The binder covers a patch of loops and an adjoining stretch of helix on a thioredoxin family protein from the TACK group of archaea. This surface mixes aromatic and aliphatic side chains with charged ones, mostly acidic.

The target sequence is: MTAKKIIVVSASWEEASKYVKKAVSELAKEMGFEVEFKEEDYEFLDKYGVKNEYGGIDIPQVFIQDKEVIKYVMSRVPLNERGQPDIDAAKKILLEAMGEKS

The starting design, an 81-residue minibinder, is: SVKWVKQTLEMPKEGLSRLEYTLRFADILKKELEKRGIPYELFEIDDDRFIINADGKIINAYLHIDGDKAKLILISRVDVN

Predicted complex (target, then binder):
């Protein structure tokens, strides 16, 4: 069993965070992945997160930790053709990042 | 070191779309900054967020609809040192 885990930095008041947490929670349950949820952990984002060209950071952000290596994966659940969150697309991105073939 | 500042603006709900609330909040901020003589740039506006540079201070703004209030939550980073 790999020691990889998914880390989600999010905010309970922020709309996109809900969909990211849903996608990650469902995938982790299906695949048995370990997940850590961090509420408004701006220090973590400052250290490992993606910043815009002005040095600002955004929430949410999702990472994969493999041993001591933490790597950014995504910020938002993709939207489908109707402009709605596509949970399955997000799961596919996460699976690929975890090194799974699905 | 780094310090993160969180501020909140509110307005009553008026049956507007998310984009309409976001645009109203952006207008309120622009007018306040203009009133104070603070130069600003606004970019990446969406239906629930935008970024504003107020004289070098980068602020991420997020719309949050909470019960009977529309809120704008402002997150900024202050580098101390």
């Amino acid at each position: 069993m790999t020691a990889k885990k998914i880390i989600v930095v999010s905010a309970s008041w922020e709309e996109a965070s809900k969909y990211v947490k849903k996608a990650v929670s469902e995938l982790a349950k299906e695949m048995g992945f370990e997940v850590e949820f961090k509420e408004e952990d701006y220090e973590f984002l400052d250290k490992y997160g993606v910043k815009n060209e002005y040095g600002g950071i955004d929430i949410p952000q999702v990472f994969i930790q493999d041993k001591e290596v933490i790597k950014y994966v995504m910020s938002r659940v993709p939207l489908n053709e109707r402009g709605q969150p596509d949970i399955d697309a997000a799961k596919k991105i996460l699976l690929e990042a975890m090194g799974e073939k699905s | 070191s780094v310090k993160w500042v969180k501020q909140t603006l509110e307005m009553p709900k008026e049956g507007l779309s998310r984009l309409e609330y976001t645009l109203r909040f952006a207008d309120i901020l622009k007018k306040e900054l203009e009133k104070r003589g603070i130069p600003y740039e606004l970019f990446e506006i969406d239906d629930d967020r935008f970024i504003i540079n107020a004289d070098g201070k980068i602020i991420n703004a997020y719309l949050h609809i909470d019960g009977d209030k529309a809120k704008l939550i402002l997150i900024s980073r202050v580098d101390v040192n």

Nothing here has been tested at the bench, and all structures and binding effects are computed. Every change is made to the binder, on the best design so far. At first that is the starting design, which has no reliably predicted position on the target.

## Positions 73 and 77

Suppose we introduce I73→M and R77→H in strand 5, where neither original residue has an assignable contact. What happens to predicted binding?

It decreases, and the variant is dropped. The binder's position remains uncertain, so contacts offer no explanation, and the effects of the two changes cannot be separated.

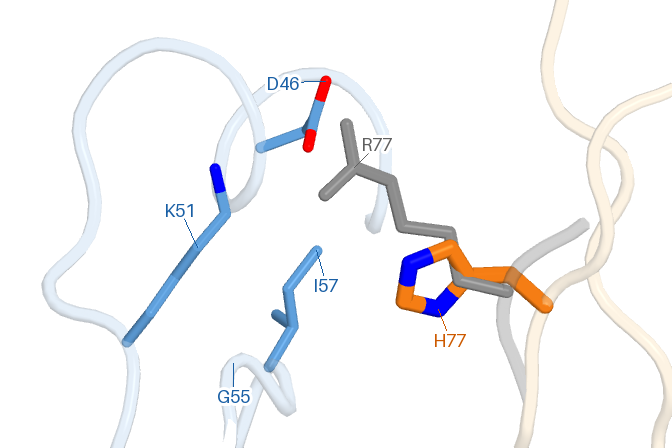
R77→H is shown with target D46, K51, G55 and I57, with the old side chain gray, the new one orange and target residues blue, as in all the close-ups. Dashes in these pictures mark polar contacts in a single prediction; only those that persist from model to model count as bonds in the text.

## Position 46

Binder D46, in strand 2, has no known partner. Does D46→E weaken or strengthen predicted binding?

Neither; it holds about steady, and the starting design stays. The longer glutamate forms a salt bridge with target R76, but exposed ion pairs compete with water, which may be why this one adds so little.

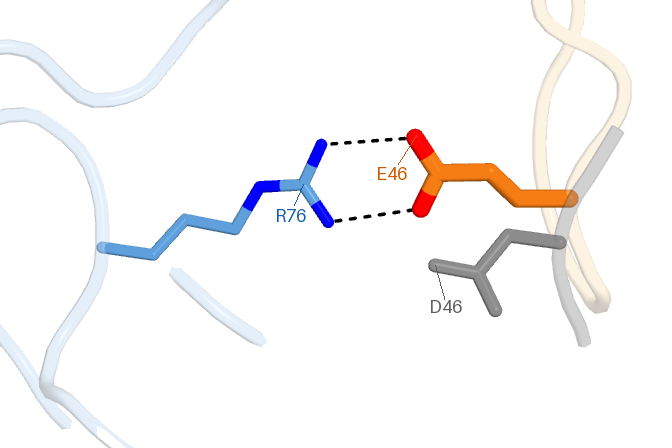
D46→E is shown with target R76.

## Positions 4 and 60

W4 in strand 1 and N60 in strand 4 have no established contacts. If we introduce W4→I and N60→F, should we expect improvement?

No, expect a decline, so neither is kept. The variant gives up a large ring and a hydrogen-bonding amide, but with no settled binding mode we cannot tell which loss matters.

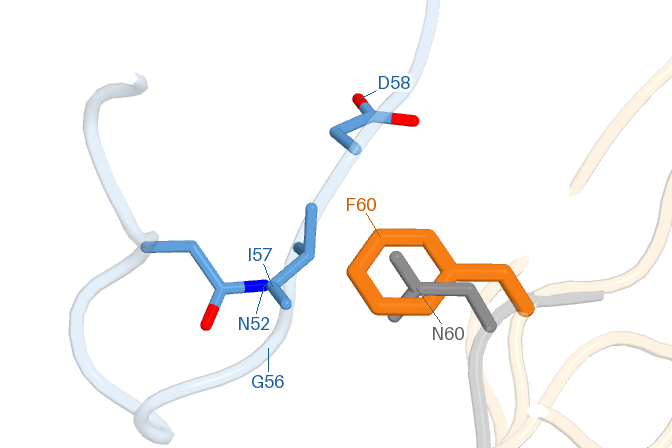
N60→F is shown with target N52, G56, I57 and D58.

## Position 6

K6, in strand 1, has no defined partner. Could K6→M boost affinity for the target?

No, it is predicted to reduce it, and lysine stays. The binder still cannot be placed reliably. Methionine is similar in length but neutral, so the positive charge may be useful on this acidic surface.

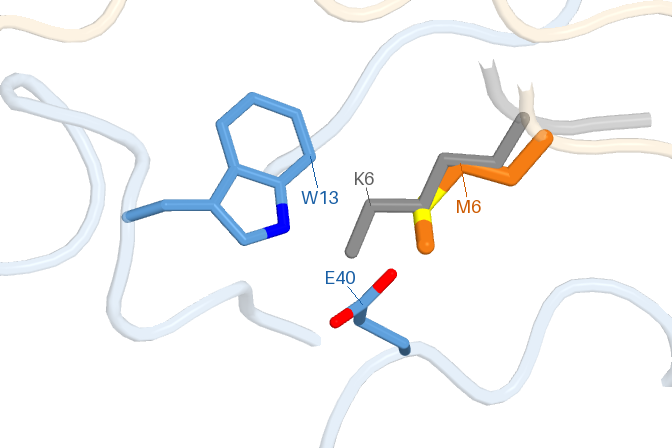
K6→M is shown with target W13 and E40.

## Position 73

With the contacts of I73 in strand 5 unresolved, would an I73→R variant bind more tightly or more loosely than the best design so far?

More loosely, by prediction, and it is set aside. No dependable contacts emerge. Arginine replaces a compact, β-branched hydrophobic residue of the kind that strands favor, which may be the cost.

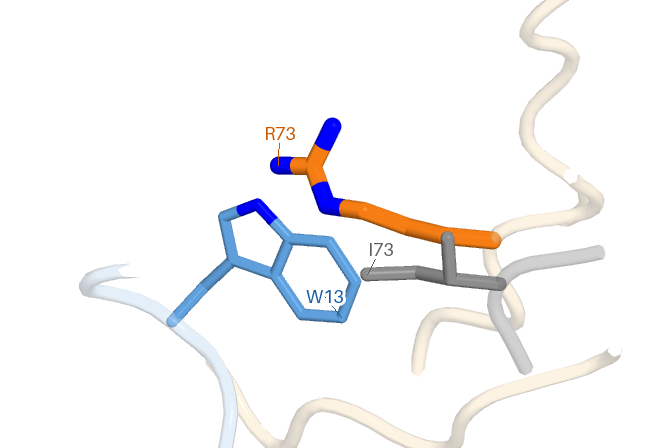
I73→R is shown with target W13.

## Position 73 again

Suppose the same isoleucine, still without an assigned contact, undergoes I73→K. What happens to binding?

Predicted binding decreases, and isoleucine stays. The complex is again unresolved, but two separate declines suggest that this position dislikes a long, positively charged side chain.

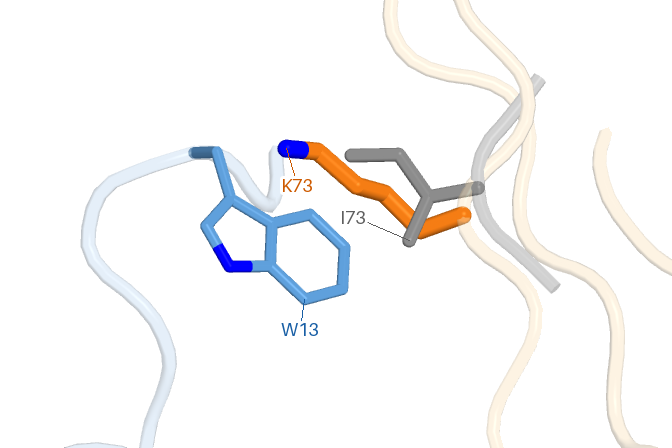
I73→K is shown with target W13.

## Positions 62 and 64

Y62 and H64 lie on one face of strand 4, with no known contacts. Do Y62→H and H64→K together weaken or strengthen binding?

They weaken it in the model and are discarded. Both make this face more polar, though without a trustworthy placement neither can be singled out.

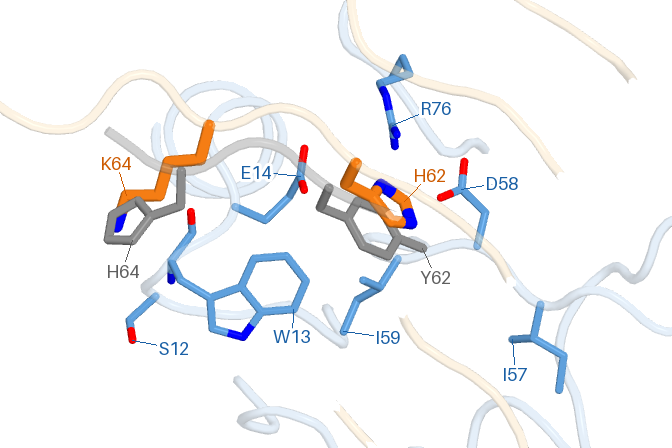
Y62→H and H64→K are shown with target S12, W13, E14, I57, D58, I59 and R76.

## Position 77

R77, in strand 5, has no identified partner. If we introduce R77→A, should we expect improvement?

No, expect a decline, so arginine stays. The binding mode remains undefined. Both this variant and the one with histidine here remove a long cationic side chain, which the acidic target may prefer.

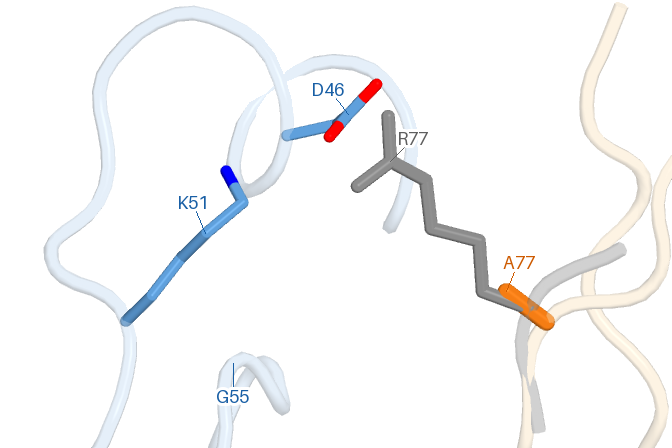
R77→A is shown with target D46, K51 and G55.

## Position 62

Y62 in strand 4 still has no assignable contact. Could Y62→F, which removes only a hydroxyl group, boost affinity?

Yes, the predicted gain is large, and this variant becomes the best design so far. The binder now takes a definite position, with F62 lying against target W13 and I59. Burying a hydroxyl without a hydrogen-bond partner is costly, so a wholly nonpolar ring probably suits this spot better. The earlier decline with polar histidine here is consistent with that reading.

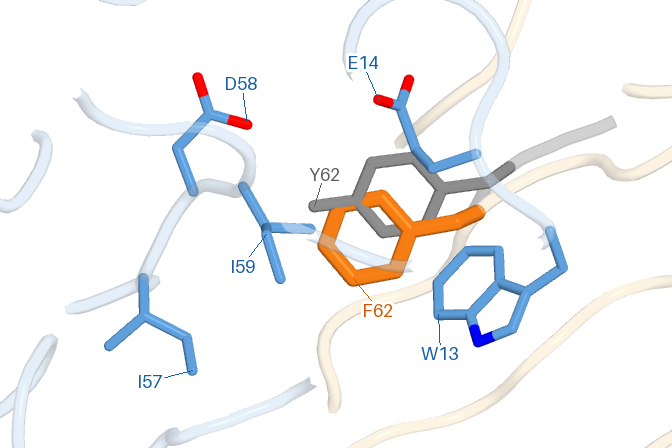
Y62→F is shown with target W13, E14, I57, D58 and I59.

## Positions 58 and 73

In strand 4, I58 grazes target Y54, G55 and G56, while I73 in strand 5 rests on target W13. Would a variant with I58→T and I73→L bind more tightly or more loosely?

Far more loosely, the model predicts, so both isoleucines stay. The defined binding mode is lost. Threonine adds polarity and leucine moves the side chain's branch point, and either could spoil a close fit.

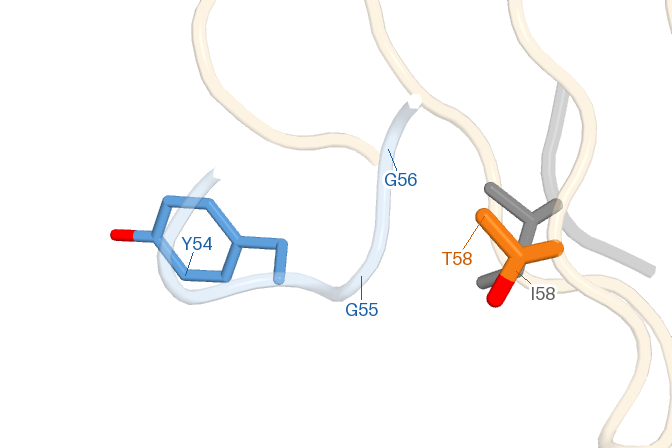
I58→T is shown with target Y54, G55 and G56.

## Position 4

W4, in strand 1, lies against target Y42, D46 and I57. Suppose we introduce W4→H. What happens to binding?

Predicted binding falls sharply, and tryptophan stays. The binder no longer has a reliable position. The smaller, more polar histidine probably cannot cover the surface that the indole does, which points to W4 as an anchor.

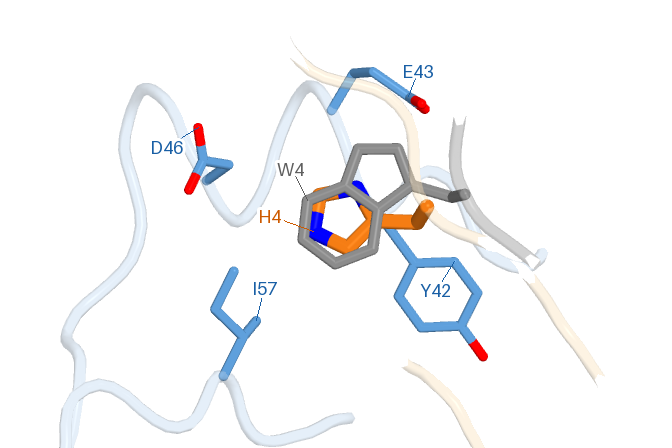
W4→H is shown with target Y42, E43, D46 and I57.

## Positions 60 and 75

N60 in strand 4 hydrogen-bonds to the backbone of target I57, and I75 in strand 5 touches target Y42. Do N60→Y and I75→L weaken or strengthen binding?

They greatly weaken it in the prediction, and neither is kept. The complex becomes uncertain again. A bulky ring may be unable to replace the amide's backbone bond, though both aromatic substitutions at 60 come with a second change that could be responsible.

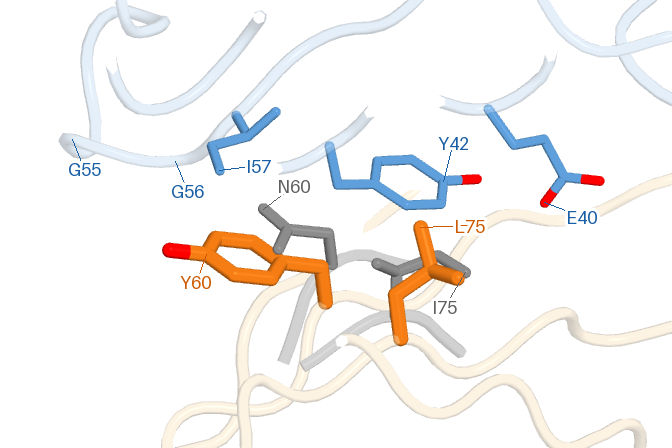
N60→Y and I75→L are shown with target E40, Y42, G55, G56 and I57.

## Position 43

F43, in strand 2, sits against target Y54. If we introduce F43→H, should we expect improvement?

Yes, a large improvement is expected, and this becomes the best design so far. H43 still meets target Y54, and binder I45 replaces binder E44 against that ring. Near target E14, binder D48 loses a like-charge encounter and binder R49 loses a salt bridge. The smaller ring may let the strand settle better against the tyrosine, but the contacts do not fully explain so large a gain.

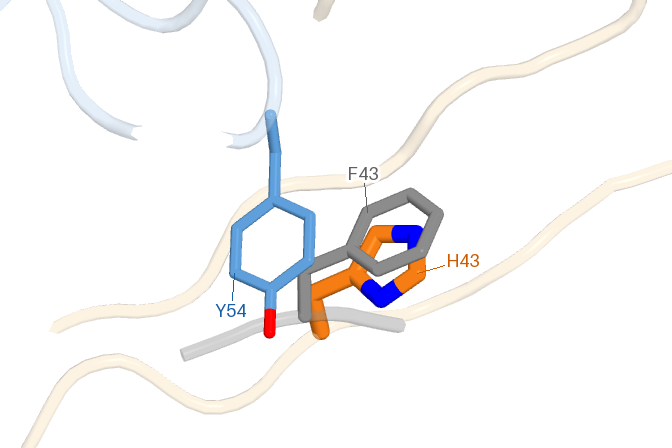
F43→H is shown with target Y54.

## Positions 44 and 77

E44 in strand 2 now has no steady target contact, and R77 in strand 5 only brushes target D46. Could E44→L with R77→K boost affinity?

Yes, predicted affinity rises, and both are carried into the new best design so far. K77 forms a salt bridge with target D46, while L44 has no lasting contact. Binder R49 regains its bridge to target E14 and hydrogen-bonds to the backbone of target I59, although binder D48 is again near E14.

Lysine may place its charge better than arginine, and removing a glutamate may ease the approach to an acidic surface. Neither change is tested alone, so the credit belongs to the pair.

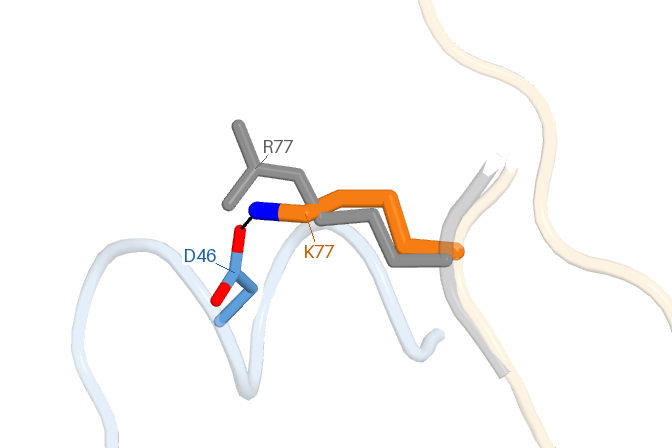
R77→K is shown with target D46.

## Positions 6 and 77

K6 in strand 1 lies along target E40 and forms a salt bridge with it, while K77 pairs with target D46. Would a variant with K6→I and K77→N bind more tightly or more loosely?

Much more loosely, by prediction, so both lysines stay. I6 touches target Y42 instead, N77 has no steady partner, and binder I75 gains contact with target W13. The added nonpolar contacts apparently cannot make up for the lost salt bridges, in line with the earlier declines when either position loses its charge.

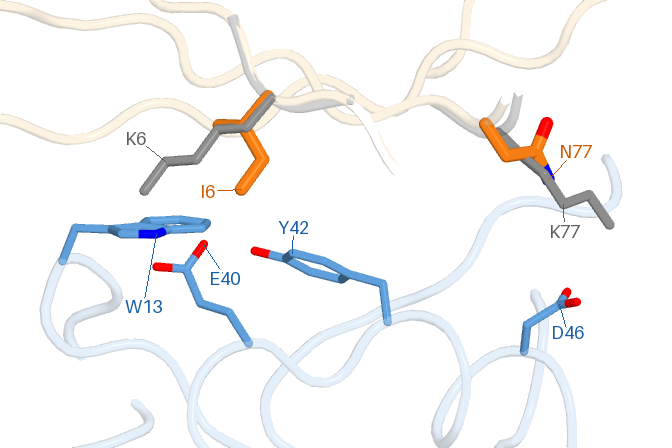
K6→I and K77→N are shown with target W13, E40, Y42 and D46.

## Positions 4 and 43

W4 now spans target Y42, E43, D46 and I57, and H43 rests on target Y54. Suppose we introduce W4→F and H43→Y. What happens to binding?

It decreases in the model, and the pair is dropped. Both new rings keep the same partners, and binder D48 even moves away from target E14, so the contacts do not explain the decline. Phenylalanine may cover too little at 4, or tyrosine may be too large at 43.

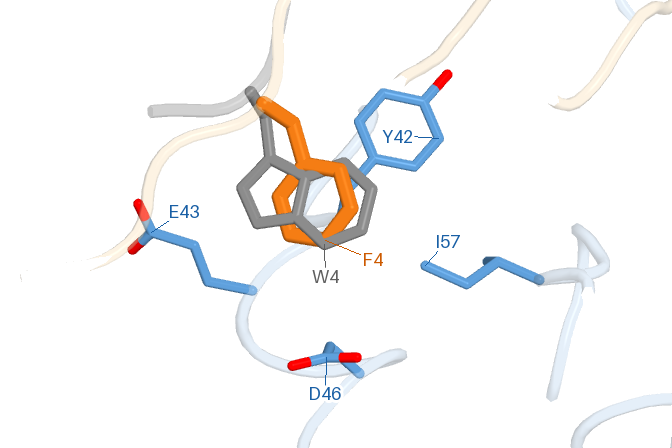
W4→F is shown with target Y42, E43, D46 and I57.

## Position 53

N53, in strand 3, makes no consistent target contact. Does N53→Q weaken or strengthen binding?

Neither; predicted binding is about level, and asparagine stays. Q53 reaches the backbone of target Y54 with a hydrogen bond, and binder I58 settles against target G55. The new bond may merely replace one with water while restraining a flexible side chain.

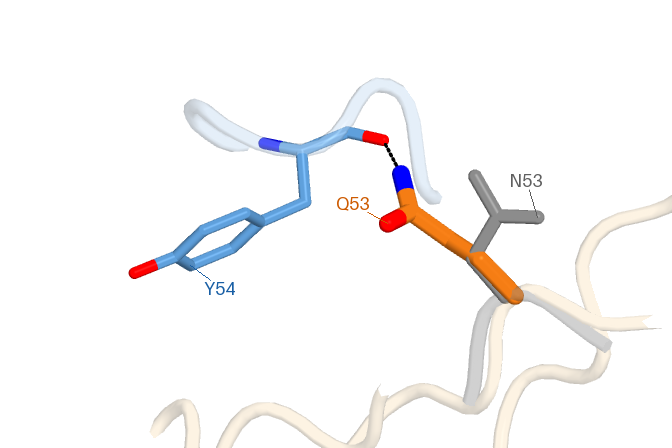
N53→Q is shown with target Y54.

## Positions 4 and 6

In strand 1, W4 covers target Y42, E43, D46 and I57, and K6 lies against target E40 in a salt bridge. If we introduce W4→L and K6→R, should we expect improvement?

No, expect a decline, so neither is adopted. L4 reaches only target Y42 and E43, and R6 keeps the bridge without the close packing. Binder F62 shifts from target W13 to Y42, and binder H64 loses its hydrogen bond to the W13 backbone. Either change might tilt the sheet and so disturb contacts on another strand.

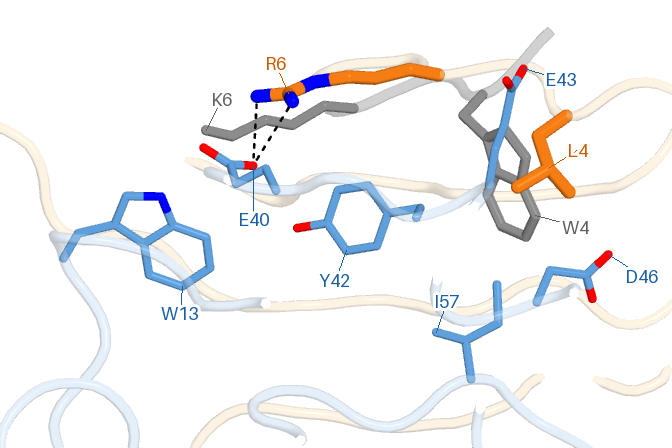
W4→L and K6→R are shown with target W13, E40, Y42, E43, D46 and I57.

## Position 64

H64, in strand 4, rests on target W13 and hydrogen-bonds to its backbone. Could H64→S boost affinity?

No, predicted affinity stays about the same, and histidine is retained. S64 preserves both kinds of contact, suggesting that hydrogen bonding matters more here than having a ring.

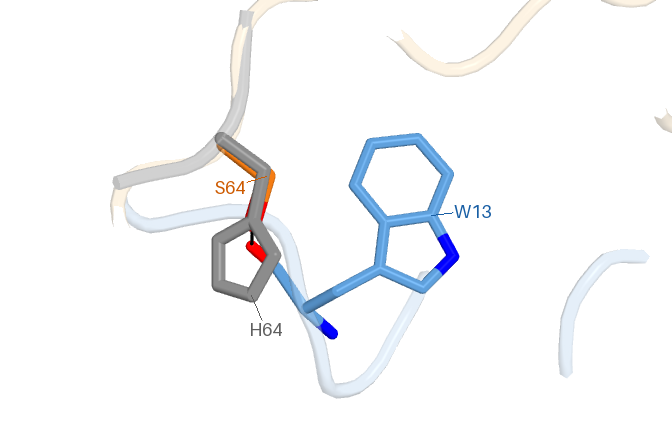
H64→S is shown with target W13.

## The resulting design

The best design overall carries F43→H, E44→L, Y62→F and R77→K. It is predicted to bind far better than the start, through a confidently modelled interface.

Its sequence is: SVKWVKQTLEMPKEGLSRLEYTLRFADILKKELEKRGIPYELHLIDDDRFIINADGKIINAFLHIDGDKAKLILISKVDVN

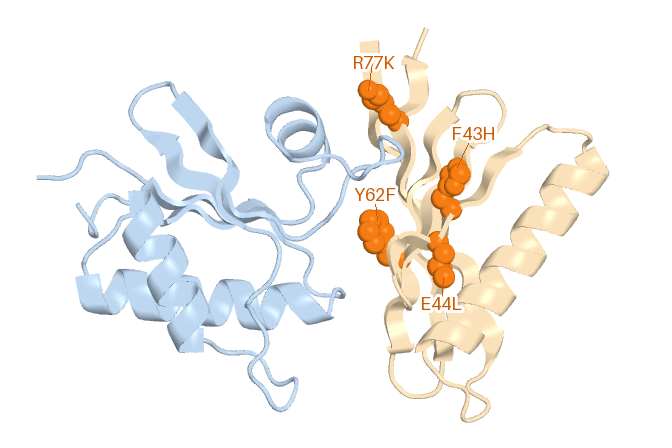
The whole final complex is shown with the target pale blue, the binder pale orange and side chains that differ from the start as orange spheres.

## What this target wants

The predictions favor a sheet that presents well-fitted rings to the target's hydrophobic side chains. Binder position 62 does best with phenylalanine, against target W13 and I59. Position 4 does best with tryptophan, spanning target Y42, E43, D46 and I57; every variant with a smaller residue there declines, though only histidine is tested alone. Position 43 prefers histidine to phenylalanine against target Y54, supported by binder I45. Binder I73 and I75 add nonpolar contact with target W13 and Y42, respectively.

Around these, the modelled interface favors positive charges facing acids: binder K6 with target E40, K77 with target D46, and R49 with target E14 and D58. It also uses hydrogen bonds to the target backbone, from binder N60 to I57, R49 to I59, and H64 to W13, where serine serves about as well. Binder D48 near target E14 and binder R49 near target R76 remain like-charge neighbors whose cost is untested.

The predictions argue against shrinking W4, putting a polar ring at 62, adding positive charge at 73, or neutralizing 6 or 77. Aromatics at 60 and leucine at 73 or 75 also deserve caution, although they appear only in paired changes. An extra salt bridge or hydrogen bond, as at 46 or 53, need not improve predicted binding, and the largest computed gains come from small adjustments to aromatic side chains.